Antibody variants against a DUF1127 domain-containing protein

The target is a DUF1127 domain-containing protein from Rhodobacterales: MTLSNILHVPFAENRFDAFRQEMRARYGAWKVYRQTRDELGALSDRELNDLGLHRSGIRAVALEAAYGN

The starting antibody Fv, numbered sequentially along each chain: VH: EVQLVESGGGLVQPGGSLRLSCAASGFTFSDYEMNWVRQAPGKGLEWVGEIGNKAYRYTTHYAESVKGRFTISRDDSKNSLYLQMNSLKTEDTAVYYCARQPPEPAPPGDTLDNAMPWGQGTTVTVSS VL: DIVMTQTPLSLSVTPGQPASISCKSSQSIKNYPSGTSLNWVLQKPGQSPQRLIYEISKRDSGVPDRFSGSGSGTDFTLKISRVEAEDVGVYYCMQDWGGWTFGQGTKLEIK

All structures and outcomes here are computed from a structural model, so they are plausible predictions that no measurement has confirmed.

What happens when heavy P105W puts a tryptophan into CDR-H3?

Prediction: The substitution is computed to be unfavorable compared with the starting design, which remains the reference, meaning the best design so far. Heavy P105 rests against target Y33, L63 and Y67, and its backbone hydrogen bonds to target W30. With tryptophan there, the antibody has no reliable placement on the target. The large indole may not fit where the compact proline ring sits, or the loop may need proline's restricted backbone.

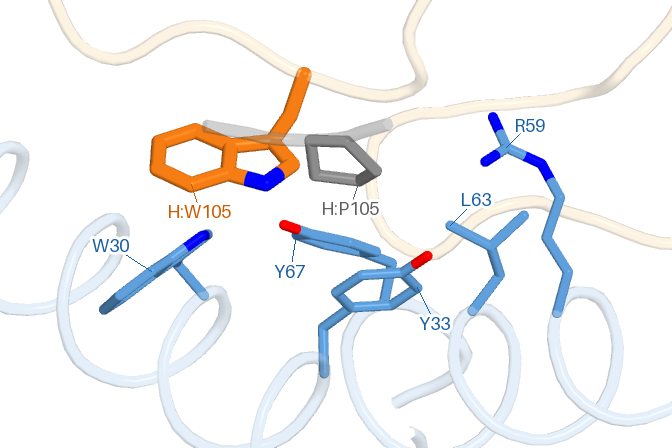
Heavy P105W laid onto the reference pose, with the old side chain in gray, the new one in orange, and target W30, Y33, R59, L63 and Y67 in blue. Here and below, any dashes link polar atoms that lie close in one sampled model; the discussion ignores those that don't recur across predictions.

How does an aliphatic side chain fare at the same position, in heavy P105I?

Prediction: This variant is also computed to be unfavorable. Isoleucine could in principle suit the nonpolar surface that proline meets at target Y33, L63 and Y67, yet the modelled complex is again uncertain. Since isoleucine is much smaller than tryptophan, the result suggests that proline's particular shape matters, and that hydrophobicity alone cannot replace it.

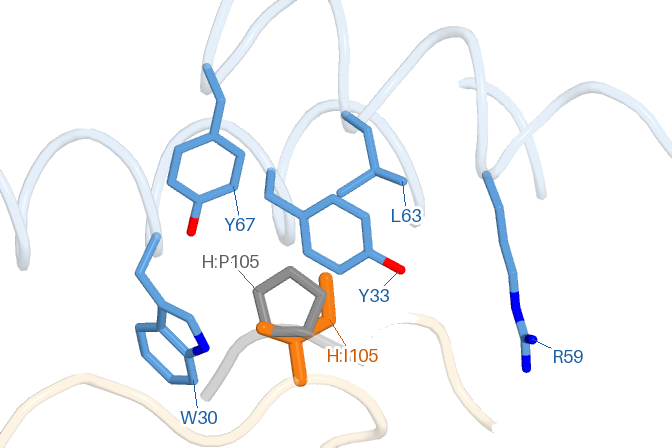
Heavy P105I with target W30, Y33, R59, L63 and Y67.

What does heavy P108A do, further along CDR-H3?

Prediction: Alanine is computed to be unfavorable here. The original proline lies against target M23, R26 and Y27, on a helical stretch, while the variant cannot be positioned with confidence. Alanine offers less packing surface and frees the backbone, and either change could contribute.

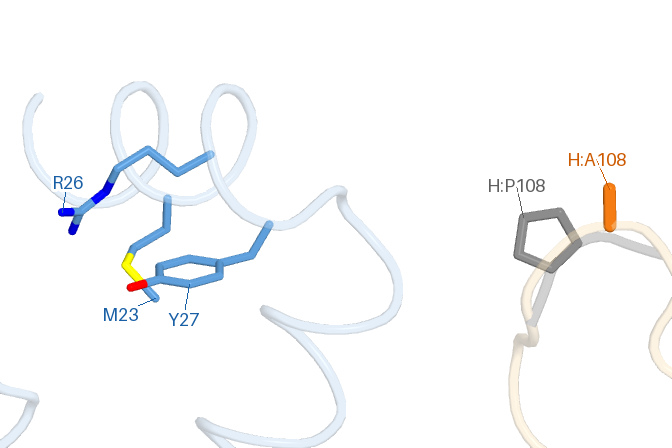
Heavy P108A with target M23, R26 and Y27.

And if that proline becomes isoleucine, in heavy P108I?

Prediction: The change is computed to be about neutral, so the reference keeps its proline. Isoleucine holds on to target M23 but gives up the contacts with target R26 and Y27. Set beside the alanine result, this suggests that the position needs enough nonpolar bulk more than it needs the proline ring itself.

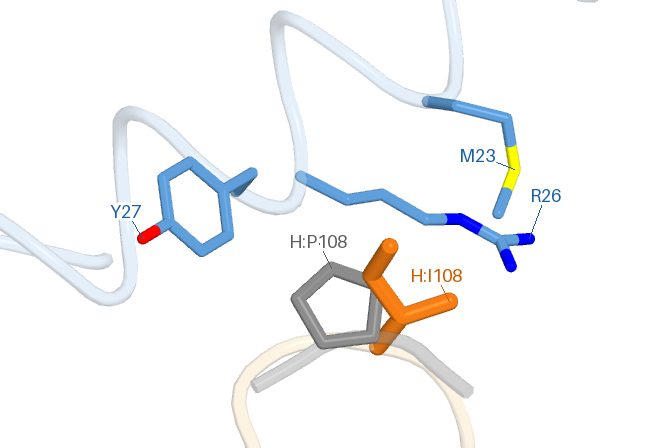
Heavy P108I beside target M23, R26 and Y27.

How does the neighboring position respond to heavy P107F?

Prediction: The effect is computed to be unfavorable. Heavy P107 leans on target W30, and proline rings often pair well with aromatic side chains. Phenylalanine can also pair with tryptophan, but no dependable arrangement of the complex emerges. Its extra size or a change in loop shape may be responsible.

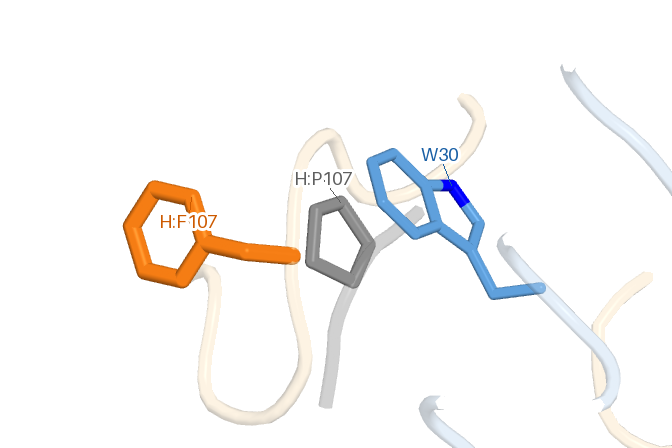
Heavy P107F with target W30.

What comes of lengthening the side chain between two CDR-H3 prolines, with heavy A106M?

Prediction: Methionine is computed to make little difference and is not carried forward. Alanine only grazes target W30, and the longer side chain does no more, so the added atoms appear to find nothing to fill. Elsewhere, the salt bridge between light K30 and target E64 disappears without a clear overall cost.

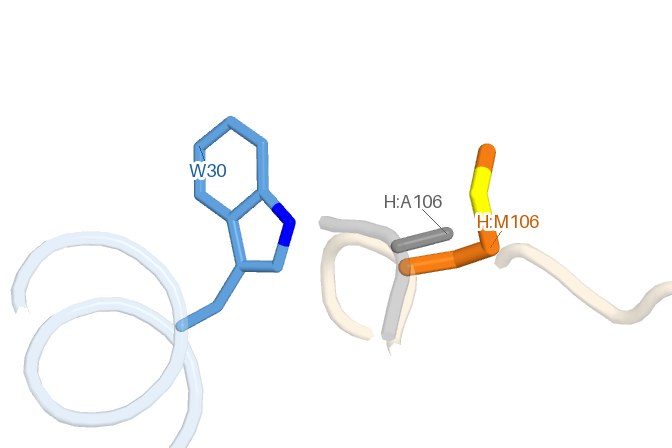
Heavy A106M with target W30.

What about light G98T, in CDR-L3?

Prediction: This substitution is computed to be favorable, and the variant becomes the reference. Neither glycine nor threonine makes a lasting contact with the target, so the contacts do not explain the gain. Threonine allows fewer backbone conformations than glycine and might steady the loop, but that is only a possibility.

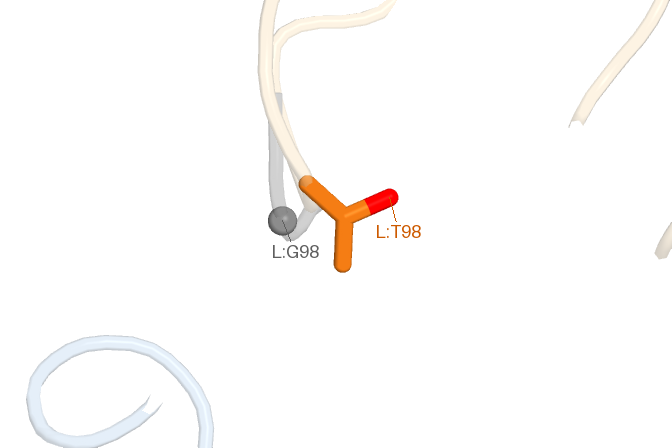
Light G98T, with no target residue near enough to be drawn.

What follows when heavy E33W exchanges an acid for an aromatic ring in CDR-H1?

Prediction: The exchange is computed to be strongly favorable, and it joins light G98T in the reference. The glutamate forms a salt bridge with target R59, whereas tryptophan lies against both target S56 and R59. Nearby, heavy T59 gains a hydrogen bond to the backbone of target S56, and heavy Q101 comes into contact with target R59, although light T36 loses a hydrogen bond to that arginine.

An arginine offers more than a charge, since its flat guanidinium group and aliphatic stem can both sit against an aromatic ring. A likely reading is that this packing, together with the closer fit around it, outweighs a salt bridge whose partners must compete with water.

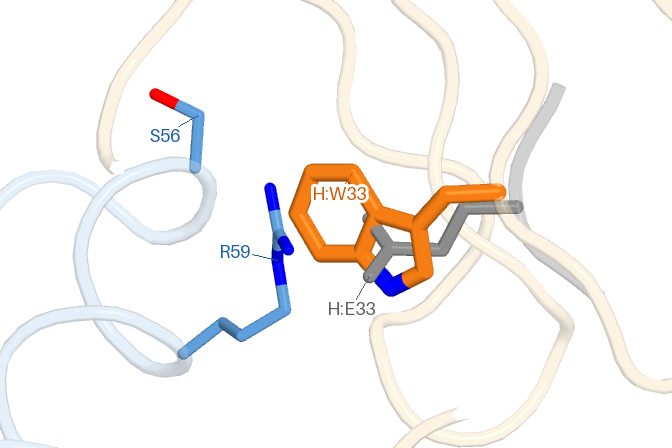
Heavy E33W with target S56 and R59.

What is the effect of adding a negative charge to CDR-H3 with heavy Q101D?

Prediction: It is computed to be roughly neutral, and glutamine stays. The glutamine's packing against target R59 is replaced by a salt bridge from aspartate to the same residue. The attraction may be offset by the lost packing and the cost of stripping water from a carboxylate.

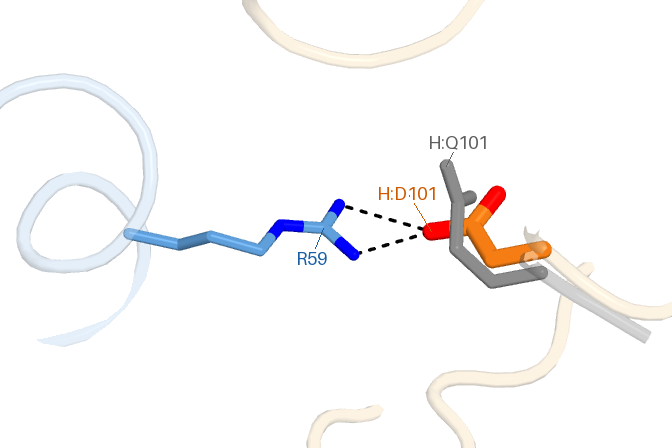
Heavy Q101D with target R59.

How does heavy P105F fare in the current reference?

Prediction: Phenylalanine is computed to be strongly unfavorable. Proline's fit among target Y33, L63 and Y67, with its backbone hydrogen bond to target W30, gives way to a complex too uncertain to interpret. Tryptophan, isoleucine and phenylalanine all add bulk and remove the backbone ring, so these variants cannot tell us which change matters more.

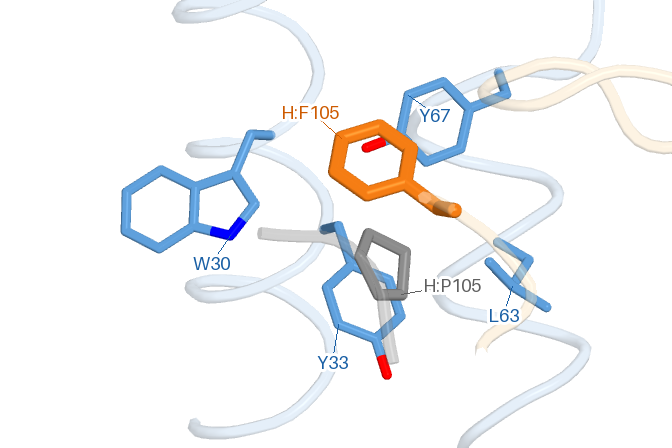
Heavy P105F laid onto the reference pose, with target W30, Y33, L63 and Y67.

What does a positive charge do in CDR-L3, with light W97K?

Prediction: The variant is computed to be unfavorable. Tryptophan sits against target A60, which lysine hardly reaches. The losses spread further: target E64 loses its salt bridge with light K30 and its hydrogen bond with light Y32, and heavy Q101 no longer rests on target R59. A flexible, charged side chain seems a poor partner for alanine's methyl group, and it may unsettle the surrounding polar contacts.

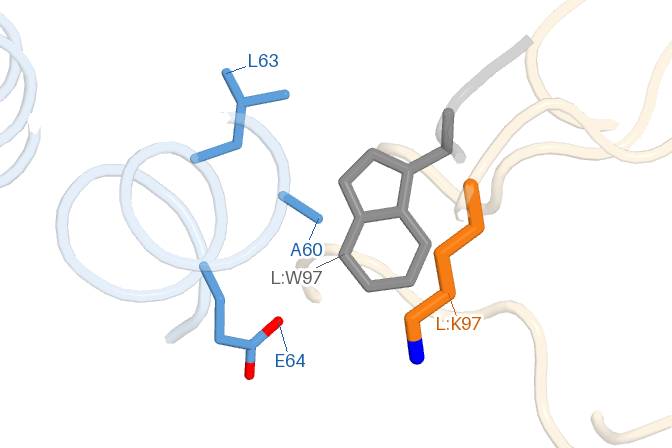
Light W97K with target A60, L63 and E64.

How does CDR-H2 respond to heavy Y56D?

Prediction: This change is computed to be strongly unfavorable. The tyrosine hydrogen bonds to target Y33 while nestling against target R37, I58 and R59. With aspartate, the antibody has no well-defined position on the target. Even with arginines close by, a short acid apparently cannot stand in for the ring's broad surface and the reach of its hydroxyl.

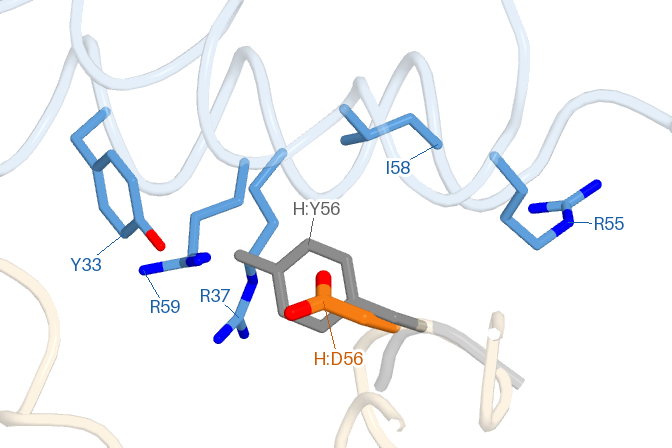
Heavy Y56D laid onto the reference pose, with target Y33, R37, R55, I58 and R59.

What if one aromatic residue replaces another, in light W97Y?

Prediction: The swap is computed to be about neutral and leaves the reference unchanged. Tyrosine preserves the packing against target A60 and adds a hydrogen bond to that residue's backbone. The extra bond brings no clear benefit, perhaps because it only replaces bonds to water.

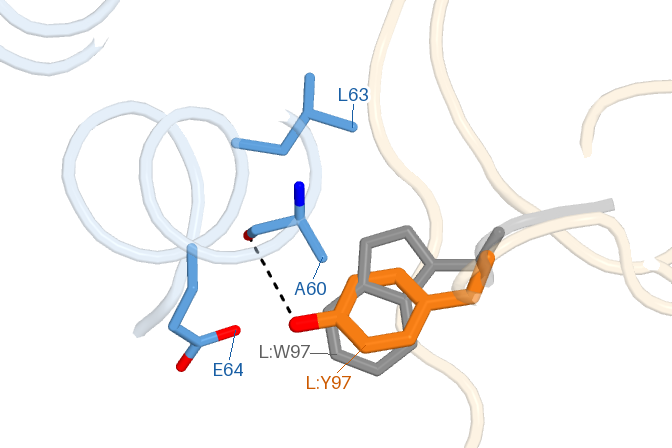
Light W97Y with target A60, L63 and E64.

What does light T36I do in CDR-L1?

Prediction: Little changes, as the substitution is computed to be neither favorable nor unfavorable, and threonine is retained. Threonine contacts target L63, and isoleucine extends that contact to target A60. A hydrophobic side chain suits this patch chemically, but the added packing may only compensate for the loss of threonine's hydroxyl.

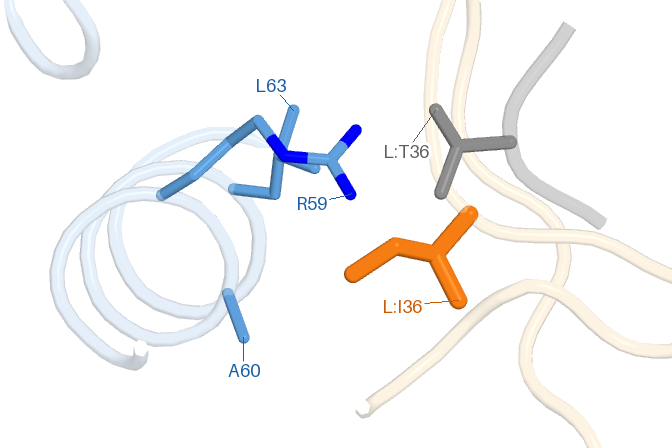
Light T36I with target R59, A60 and L63.

What happens when light D96R reverses a charge in CDR-L3?

Prediction: The reversal is computed to be unfavorable. Aspartate makes only marginal contact with target R59, but the new arginine brings a positive charge close to it. Packing is also lost between heavy Q101 and target R59, and between light Y32 and target L63. Repulsion is a likely cause, which suggests that charge can matter even where direct contact is slight.

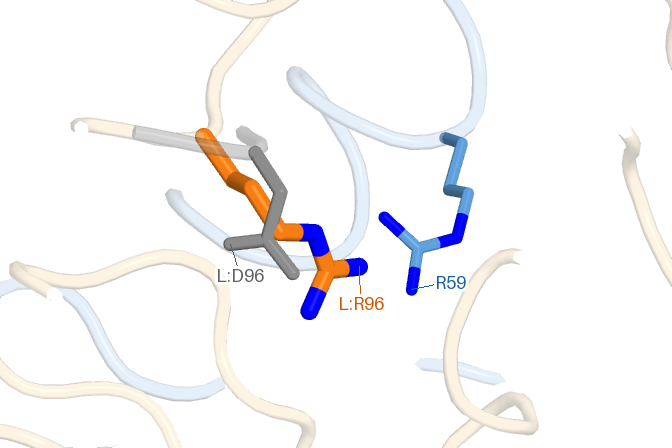
Light D96R with target R59.

How does a branched aliphatic side chain fare in CDR-L3, with light W97I?

Prediction: Isoleucine is computed to be favorable and enters the reference. It only brushes target R59 and A60, whereas tryptophan rests against target A60, so direct contacts do not account for the improvement. Given that lysine is unfavorable and tyrosine neutral, a compact, uncharged side chain may best let the surrounding loops settle.

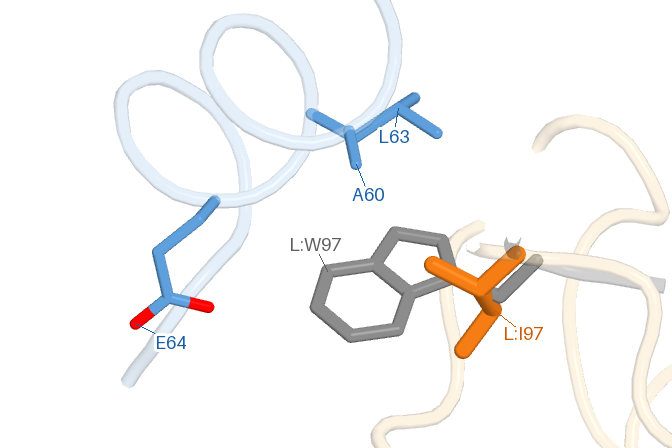
Light W97I with target A60, L63 and E64.

The best design overall combines heavy E33W with light W97I/G98T, and it is computed to be far more favorable than the start, with a confidently predicted interface. Its sequence is: VH: EVQLVESGGGLVQPGGSLRLSCAASGFTFSDYWMNWVRQAPGKGLEWVGEIGNKAYRYTTHYAESVKGRFTISRDDSKNSLYLQMNSLKTEDTAVYYCARQPPEPAPPGDTLDNAMPWGQGTTVTVSS VL: DIVMTQTPLSLSVTPGQPASISCKSSQSIKNYPSGTSLNWVLQKPGQSPQRLIYEISKRDSGVPDRFSGSGSGTDFTLKISRVEAEDVGVYYCMQDITGWTFGQGTKLEIK

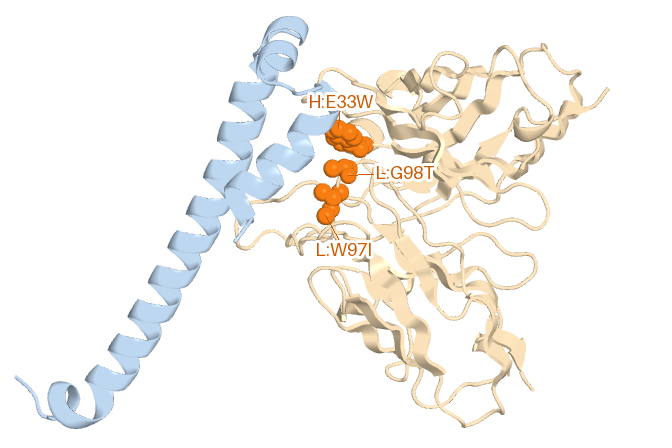
The whole final complex, with the target in pale blue, the antibody in pale orange, and heavy E33W and light W97I/G98T as orange spheres.

So what does this target want from a binder? On its largely helical surface, the predictions favor a proline-rich CDR-H3. Heavy P105 fits among target Y33, L63 and Y67, heavy P107 meets target W30, and heavy position 108 accepts proline or isoleucine. In the same loop, heavy E104 forms a salt bridge with target R37 and a hydrogen bond with target Y33, though no variant tests it.

Around target R59, the predictions favor aromatic surface from heavy W33 and Y56, with heavy E50 supplying a salt bridge in the final model. On the light chain, K30 and Y32 make polar contacts with target E64, while Y32, P33 and T36 cover the patch formed by target L63 and Y67. Of these, only light T36 is varied, and isoleucine serves about as well. In CDR-L3, light I97 and T98 are preferred despite having little or no contact with the target.

The predictions argue against bulky replacements for heavy P105 or P107, alanine at heavy 108, aspartate at heavy 56, and positive charge at light 96 or 97. They also give little reward for simply adding a salt bridge or hydrogen bond, and appear to favor shape and well-placed packing.